# An antibody Fv against a Chroococcales DUF4327 protein, swap by swap

The surface covered by this antibody Fv lay in the C-terminal half of a small DUF4327 family protein from Chroococcales. It ran from the end of a helix, through a loop, to an acidic tail, mixing aromatic side chains with many carboxylates.

Target sequence: MTKQVAHPMAKFQRKAASLVESKVIKSSDNIWKLALLYGDEWAYWKQELLDFGFSMNDQVGDIIVVEEWDED

Starting Fv: VH: QVQLVQSGAEVKKPGASVKVSCKASGYDIGELILHWVRQAPGQRLEWMGDIRGYYGKTGYNQKFKGRVTITRDTSASTAYMELSSLRSEDTAVYYCARVKIHLMTSWGQGTLVTVSS VL: DIVMTQSPLSLPVTPGEPASISCRSRQSLVSSDGNNLLAWYLQKPGQSPQLLIYKASNRYSGVPDRFSGSGSGTDFTLKISRVEAEDVGVYYCFQYLSTPRTFGGGTKLEIK

Predicted structure:
């Protein structure tokens, strides 16, 4: 019974989903467009996405459909 | 969806080297995690190695230790796999594949390398 | 290296009938997080491999629900509830728990 704390990317993912739902961005927008919304924090989230193998030219929707954020 | 386009088929003699390219047009290749896998005729798929991260960290299958080099050129949006000291059993189709969340989800079309005298 | 063994090697199936493919690993594929790091790939004739199942039982995006995976530890099964003509090809299990990543020997599904 060790699964208690959601991976930090789960919070990032929920915010991205909220931004699409509220139509601030589209799920078809490239991931790099999120940088326009995050300011100083973007460098951290960008690196997390790259570590999971995402690219800035992937779509925001690709983040939203992730079921679990597992470390190697 | 990333499109991975590999270089064309090659015929090599034993002892030579081959360098297969994998182009990811429209993407920064430095943002991708790429793996290389080969398949000899009628044989199972075989993982060869990977490249990832800002500095292009590589990992290799020990079976190929010393013969495989994986590199990339971000200005050309292209990754490379070079296999040296070729033998007839290296005849295979070579694939590059993009990894997201630990799994190969997009594959190049494959490159046939034939090693014969 | 984690040895992966598949059976059967060849599986002729009548369209509309179920199919079942077995994969066994020489070592447990359970990660420290409790996940079974086993995937299934299909290589259709003349094509690159495509991902079907990950974590033993999770269907990848766009994979029809007639495909299902089960098992844990060292014993895994891929099932196709009703085989269709486009399902022909070679099925590979794949472990991604440890380096080197390794594939099973493959199971060729054929329409008879």
């Amino acid at each position: 019974m060790t699964k208690q704390v959601a991976h930090p990317m789960a919070k990032f993912q929920r915010k991205a989903a909220s931004l699409v739902e509220s139509k601030v961005i589209k799920s078809s927008d490239n991931i790099w467009k999120l940088a326009l919304l995050y300011g100083d924090e973007w460098a951290y989230w960008k690196q997390e996405l790259l570590d999971f193998g995402f690219s800035m030219n992937d779509q925001v929707g690709d983040i939203i459909v992730v079921e679990e954020w597992d470390e190697d | 969806q990333v499109q991975l386009v590999q270089s064309g088929a090659e015929v090599k003699k034993p002892g030579a080297s081959v360098k297969v390219s994998c182009k990811a047009s429209g993407y920064d290749i430095g943002e991708l995690i790429l793996h290389w896998v080969r398949q000899a005729p009628g044989q199972r798929l075989e993982w060869m190695g990977d490249i990832r991260g800002y500095y292009g960290k590589t990992g290799y299958n020990q079976k190929f230790k010393g013969r495989v080099t994986i590199t990339r050129d971000t200005s050309a949006s292209t990754a490379y796999m070079e296999l040296s000291s070729l033998r007839s059993e290296d005849t295979a189709v070579y694939y590059c594949a993009r990894v997201k969340i630990h799994l190969m989800t997009s594959w190049g079309q494959g490159t046939l390398v034939t090693v014969s005298s | 290296d984690i040895v992966m063994t598949q059976s059967p090697l060849s599986l002729p199936v009548t369209p509309g009938e179920p199919a079942s493919i077995s994969c066994r690993s020489r070592q447990s594929l359970v990660s420290s997080d409790g996940n079974n790091l086993l995937a299934w790939y299909l290589q259709k004739p003349g094509q690159s491999p495509q991902l079907l199942i990950y974590k033993a039982s999770n269907r990848y995006s766009g994979v029809p629900d007639r495909f299902s995976g089960s098992g844990s530890g060292t014993d895994f099964t891929l099932k196709i509830s009703r085989v269709e003509a486009e399902d022909v090809g070679v099925y590979y299990c794949f472990q991604y728990l440890s380096t080197p990543r390794t594939f099973g020997g493959g199971t060729k599904l054929e329409i008879k």

Structures and binding changes alike came from a prediction model and were not measured. Residues are numbered sequentially along each chain, rather than by an antibody scheme.

At the start, CDR-H1 lay against target L50 and the loop from G53 to D58. CDR-H3 reached target F52, F54 and W69 and the acids around them, while VL met the tail. Each variant was built on the template, meaning the best design up to that point.

## 1. VH G26L + VH H102Y

VH G26 in CDR-H1 hydrogen-bonded through its backbone to target N57, and VH H102 in CDR-H3 bonded to target D72 and the D70 backbone. The model said the pair of swaps weakened the interface, so the template stayed.

VH L26 kept the backbone bond. VH Y102 lay against target F52 and D70 through D72, but bonded only to backbone atoms. This variant alone could not show which swap was responsible.

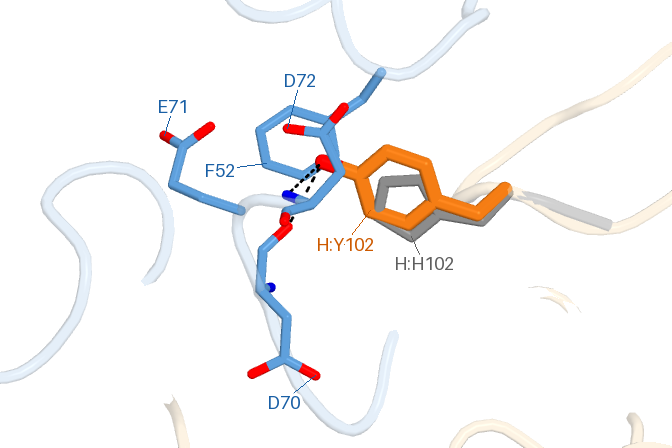
VH H102Y is shown with the old side chain gray, the new one orange, and target F52, D70, E71 and D72 blue. Dashes in these pictures mark polar contacts in a single prediction; the text counts only contacts that most of the models share.

## 2. VH V99Y + VH I101V

In CDR-H3, VH V99 only grazed target F52 and G53, whereas VH I101 nestled among target F52, F54 and W69 and shared a backbone hydrogen bond with F52. Once both swaps were introduced, the Fv became a far weaker predicted binder, and neither was kept.

VH V101 retained the backbone bond and touched target F54 and V66, but no longer packed against F52 or W69. VH Y99 made little contact, and VH K100 gained a salt bridge to target D58. Valine may have underfilled the aromatic patch, or tyrosine may have crowded the loop.

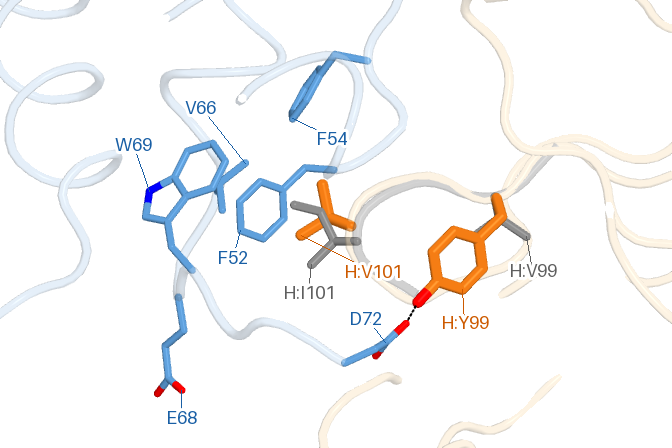
VH V99Y + VH I101V is shown with target F52, F54, V66, E68, W69 and D72.

## 3. VL K55R

VL K55 in CDR-L2 formed salt bridges with target E68 and D70. Relative to the template, arginine was predicted to bind about the same, and lysine stayed.

VL R55 paired with target E68 but gave up D70. Meanwhile VH H102 settled against target D70, and VL N58 bonded to target E67. With the positive charge preserved, these exchanges plausibly balanced out.

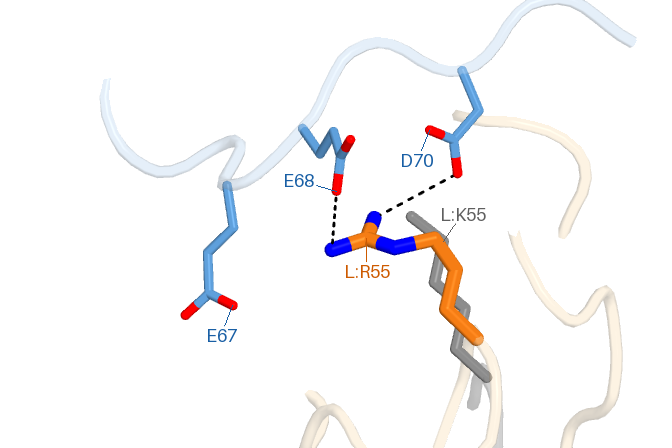
VL K55R is shown beside target E67, E68 and D70.

## 4. VH E31F

VH E31 in CDR-H1 rested against target L50, S55 and M56, hydrogen-bonding to S55 and the M56 backbone. The model said phenylalanine greatly weakened the interface, and the swap was dropped.

The complex could not be placed reliably, leaving the new contacts unknown. A phenyl ring cannot replace a carboxylate's hydrogen bonds, which probably mattered more than having hydrophobic neighbours.

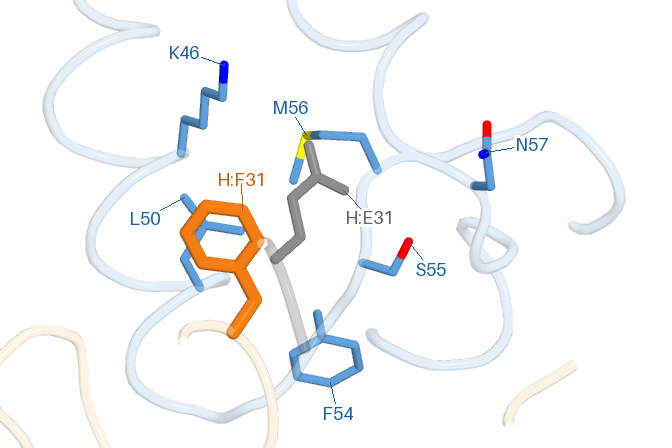
VH E31F is shown with target K46, L50, F54, S55, M56 and N57.

## 5. VH I101H

VH I101 occupied the aromatic patch of target F52, F54 and W69. Once histidine was introduced, the Fv became a much weaker binder in the prediction, so isoleucine remained.

No trustworthy arrangement of the complex emerged. A flat, polar imidazole was probably a poor substitute for an aliphatic chain among these rings.

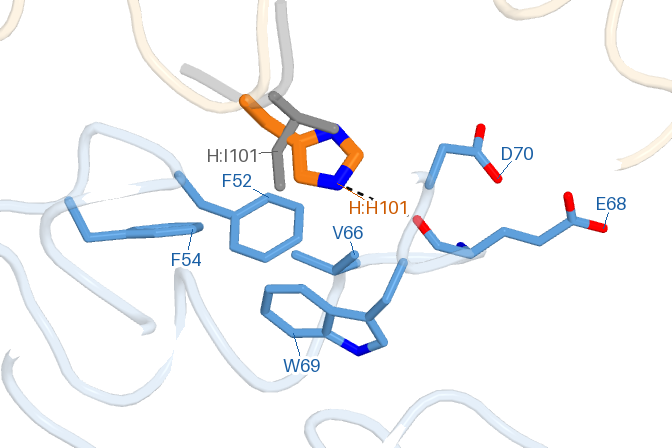
VH I101H is shown among target F52, F54, V66, E68, W69 and D70.

## 6. VH R98K + VL Y54E

VH R98 in CDR-H3 formed a salt bridge with target D58 and bonded to the G53 backbone. The framework residue VL Y54 hydrogen-bonded to target E67. Relative to the template, this variant was expected to bind far worse, and it was discarded.

The model could not settle on a binding geometry. Lysine offers fewer hydrogen-bond donors than arginine, and a glutamate near target E67 could be repelled, so either swap might have contributed.

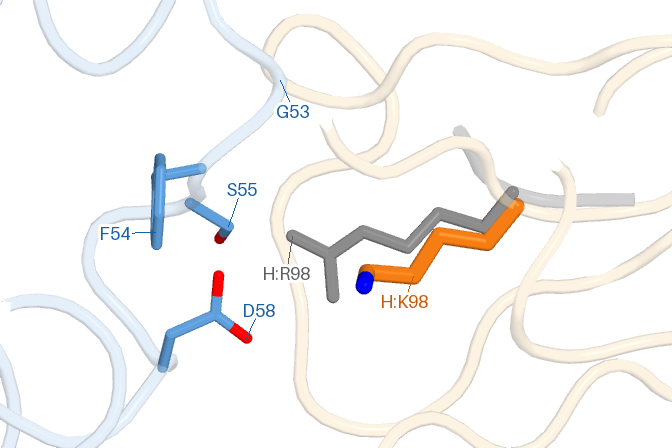
VH R98K is laid onto the template's pose near target G53, F54, S55 and D58.

## 7. VH H102Y

VH H102, which bonded to target D72 and the D70 backbone, was now changed alone. The model said tyrosine weakened the interface, and histidine stayed.

As in variant 1, the larger ring touched more of the target but traded the bond to the D72 side chain for a backbone one. That trade may have been the cost, and this swap was enough to account for the earlier loss.

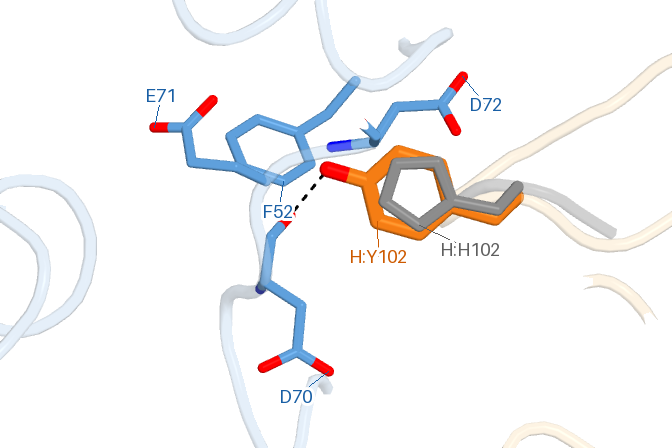
VH H102Y is shown against target F52, D70, E71 and D72.

## 8. VH V99E

VH V99 had only glancing contact with target F52 and G53. Once glutamate was introduced, the Fv became a tighter predicted binder, and this variant became the template.

VH E99 brushed the same residues just as lightly. The contacts did not explain the gain, which would have been hard to anticipate against such an acidic surface.

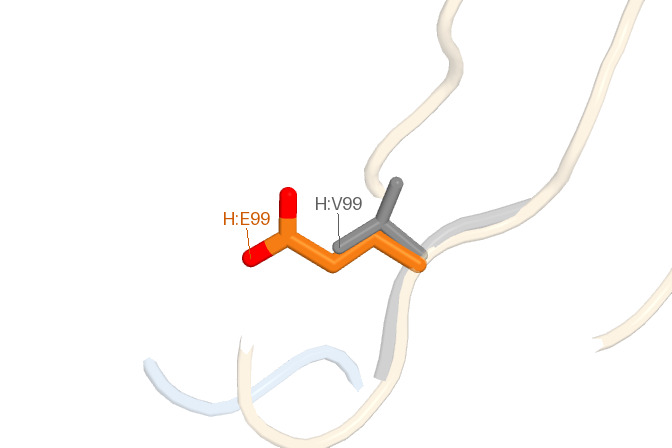
VH V99E is shown with no target residue close enough to be drawn.

## 9. VH I33D

VH I33 in CDR-H1 lay against target G53. Relative to the template, aspartate was predicted to bind far worse and was not carried forward.

The modelled complex was too uncertain to interpret. Glycine leaves the target backbone open to close packing, and a carboxylate there would probably have shed water without finding a compensating partner.

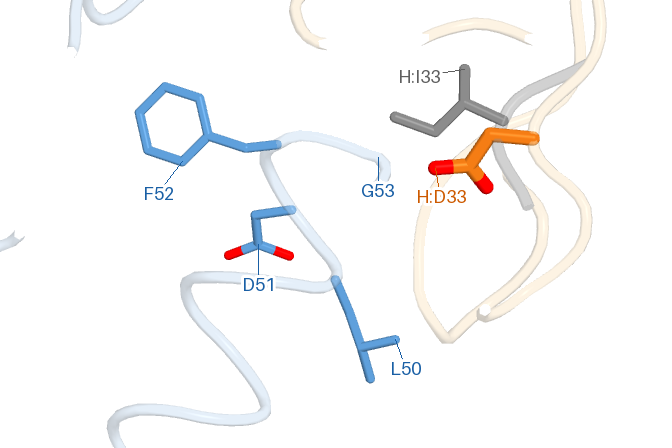
VH I33D is laid onto the template's pose beside target L50, D51, F52 and G53.

## 10. VH R52Y

VH R52 in CDR-H2 scarcely reached target D72. The model said tyrosine weakened the interface, so arginine was retained.

Yet VH Y52 hydrogen-bonded to target D72, VH Y54 met target L50, and VH Y55 bonded to target Q47 and D51. These added contacts did not explain the loss. Arginine may have supplied longer-range attraction to the acidic tail.

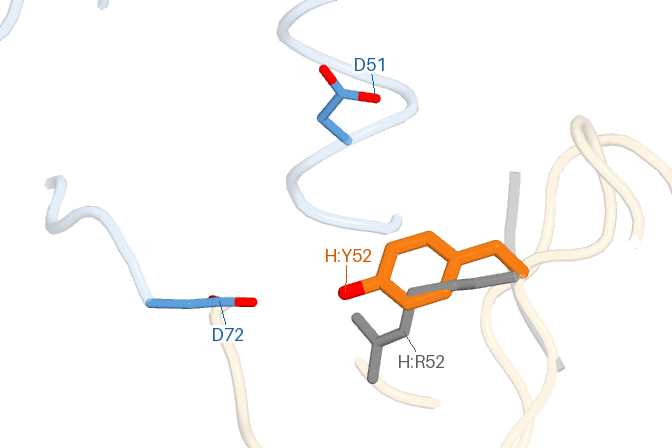
VH R52Y is shown with target D51 and D72.

## 11. VH Y27F + VH R52N

VH Y27 in CDR-H1 leaned on target S55 and N57 and hydrogen-bonded to D58, while VH R52 sat at the fringe near target D72. Once these swaps were introduced, predicted binding became far weaker, and both were dropped.

There was no dependable structure to inspect. Losing the tyrosine hydroxyl, the arginine charge or both could have been responsible.

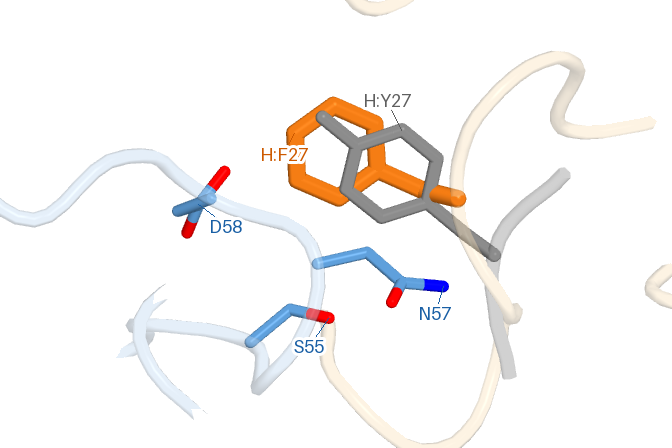
VH Y27F is laid onto the template's pose next to target S55, N57 and D58.

## 12. VL Y96R

VL Y96 in CDR-L3 had no consistent contact with the target. Relative to the template, arginine was predicted to bind better, and it joined VH V99E in the new template.

VL R96 formed a salt bridge with target D72, and VL D33 no longer sat close to the like-charged target D70. A better charge match with the tail was the likely reason.

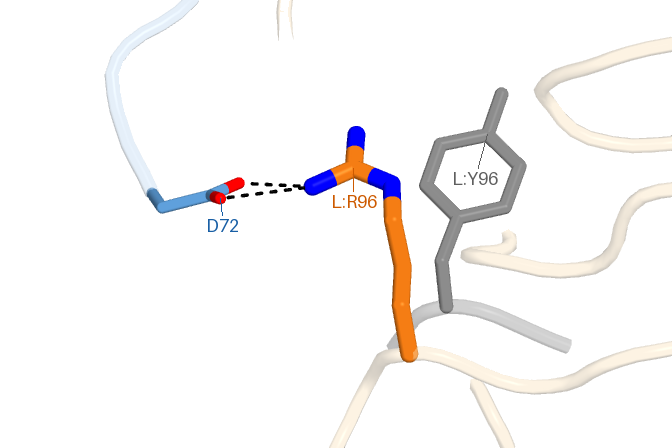
VL Y96R is shown with target D72.

## 13. VH I101L

In this template, VH I101 touched target V66 as well as F52, F54 and W69. The model said leucine left the interface about as strong as before, and the template was unchanged.

VH L101 kept all those contacts and the backbone bond to target F52, while VH E99 was no longer close to target D72. The patch seemed to accept either branching pattern at this size.

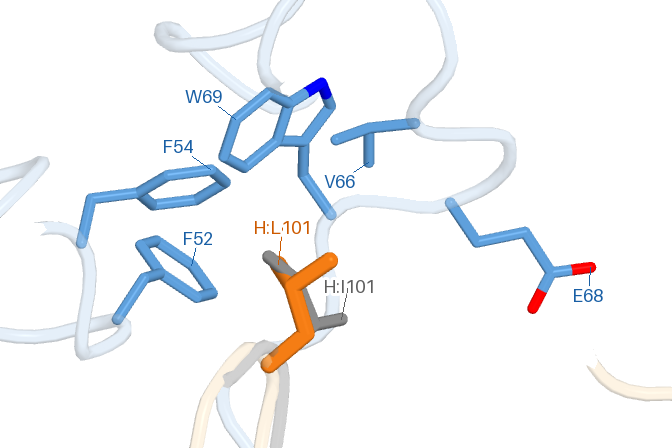
VH I101L is shown among target F52, F54, V66, E68 and W69.

## 14. VH H102K

VH H102 lay against target F52 and D72, bonding to D72 and the D70 backbone. Once lysine was introduced, predicted binding became neither tighter nor weaker, so histidine stayed.

VH K102 kept the packing but lost the hydrogen bonds. VL R96 lost its salt bridge, and VL D33 came near target D70 and D72. In return, target D72 gained a bond from VL S31 and was no longer near VH E99. The gains and losses may have cancelled.

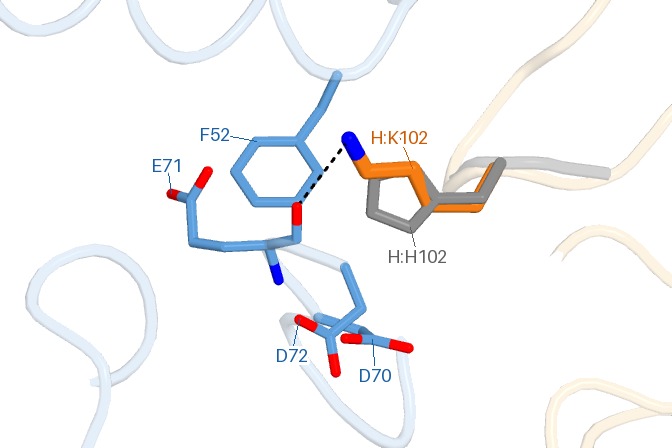
VH H102K is shown with target F52, D70, E71 and D72.

## 15. VH R98K

VH R98, which linked target D58 and the G53 backbone, was now swapped alone. Relative to the template, lysine was expected to bind far worse, and arginine remained.

VH K98 made both of the same interactions, although VH H102 lost its bond to target D72. The contacts hardly explained so large a drop, but arginine's broad guanidinium group may have positioned CDR-H3 more precisely. This swap could also have sufficed for the loss in variant 6.

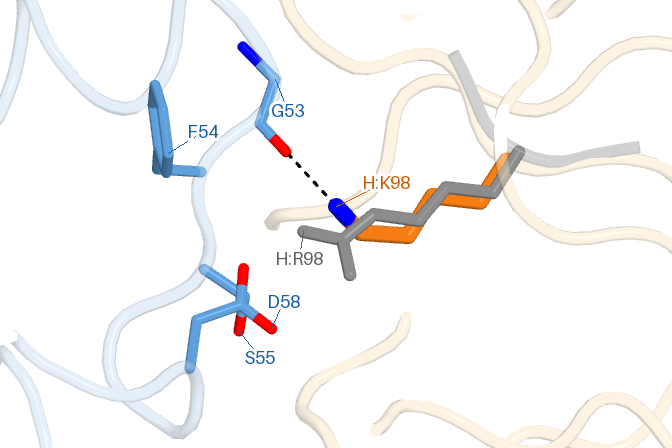
VH R98K is shown with target G53, F54, S55 and D58.

## 16. VH I101L + VL D33S

VH I101 filled the aromatic patch, and VL D33 in CDR-L1 just brushed target E71. The model said the pair strengthened the interface, and both swaps entered the template.

VH L101 preserved its predecessor's contacts, and VL S33 only skimmed target D72. That aspartate gained hydrogen bonds from VL S31 and VL N35, while losing its bond to VH H102 and its salt bridge to VL R96. VH H102 also met target E71. Because leucine alone had been neutral, the gain probably came from VL D33S, alone or in combination, perhaps by removing a negative charge beside the tail.

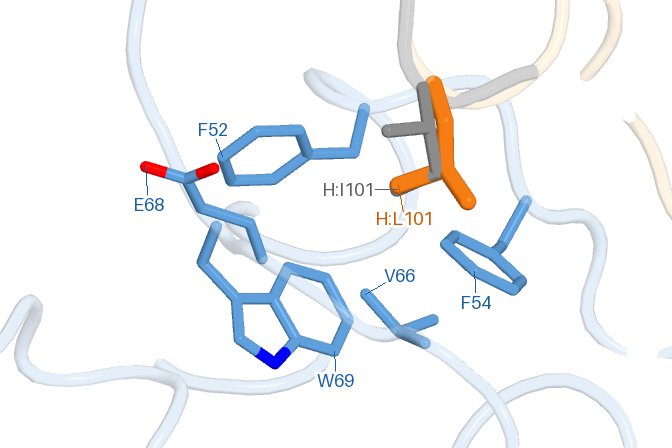
VH I101L is shown beside target F52, F54, V66, E68 and W69.

## What this target wants from a binder

Variant 16 was the best overall, with far better predicted binding than the starting Fv. It carried VH V99E + VH I101L + VL D33S + VL Y96R.

Final Fv: VH: QVQLVQSGAEVKKPGASVKVSCKASGYDIGELILHWVRQAPGQRLEWMGDIRGYYGKTGYNQKFKGRVTITRDTSASTAYMELSSLRSEDTAVYYCAREKLHLMTSWGQGTLVTVSS VL: DIVMTQSPLSLPVTPGEPASISCRSRQSLVSSSGNNLLAWYLQKPGQSPQLLIYKASNRYSGVPDRFSGSGSGTDFTLKISRVEAEDVGVYYCFQRLSTPRTFGGGTKLEIK

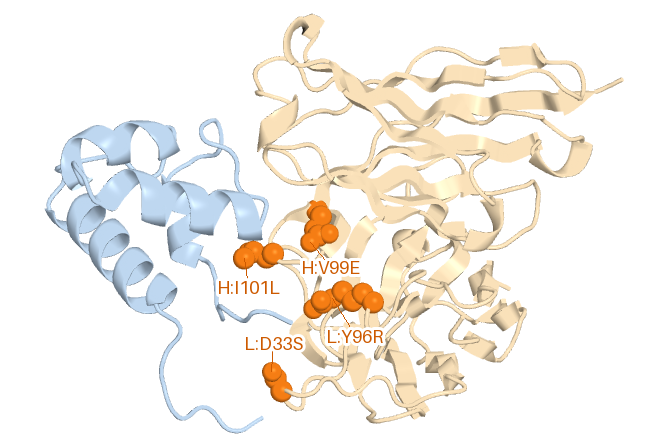
The whole final complex is shown with the target pale blue, the binder pale orange and side chains that differ from the start as orange spheres.

At the centre, the predictions favored isoleucine or leucine at VH 101 against target F52, F54, V66 and W69, and arginine specifically at VH 98, spanning target G53 and D58. Along the target loop, they favored a hydrogen-bonding glutamate at VH 31 and a nonpolar isoleucine at VH 33. VH Y27 and VH K100 engaged target D58 and D62 respectively, though neither was tested alone.

Around the acidic tail, they favored arginine at VL 96 and VH 52, lysine or arginine at VL 55, histidine or lysine at VH 102, and probably a neutral serine at VL 33. Charge was not a universal guide, since glutamate at VH 99 helped for no visible reason.

The swaps to avoid, by these predictions, were histidine at VH 101, aspartate at VH 33, lysine at VH 98, phenylalanine at VH 31, and tyrosine at VH 52 or VH 102, even though those tyrosines added contacts.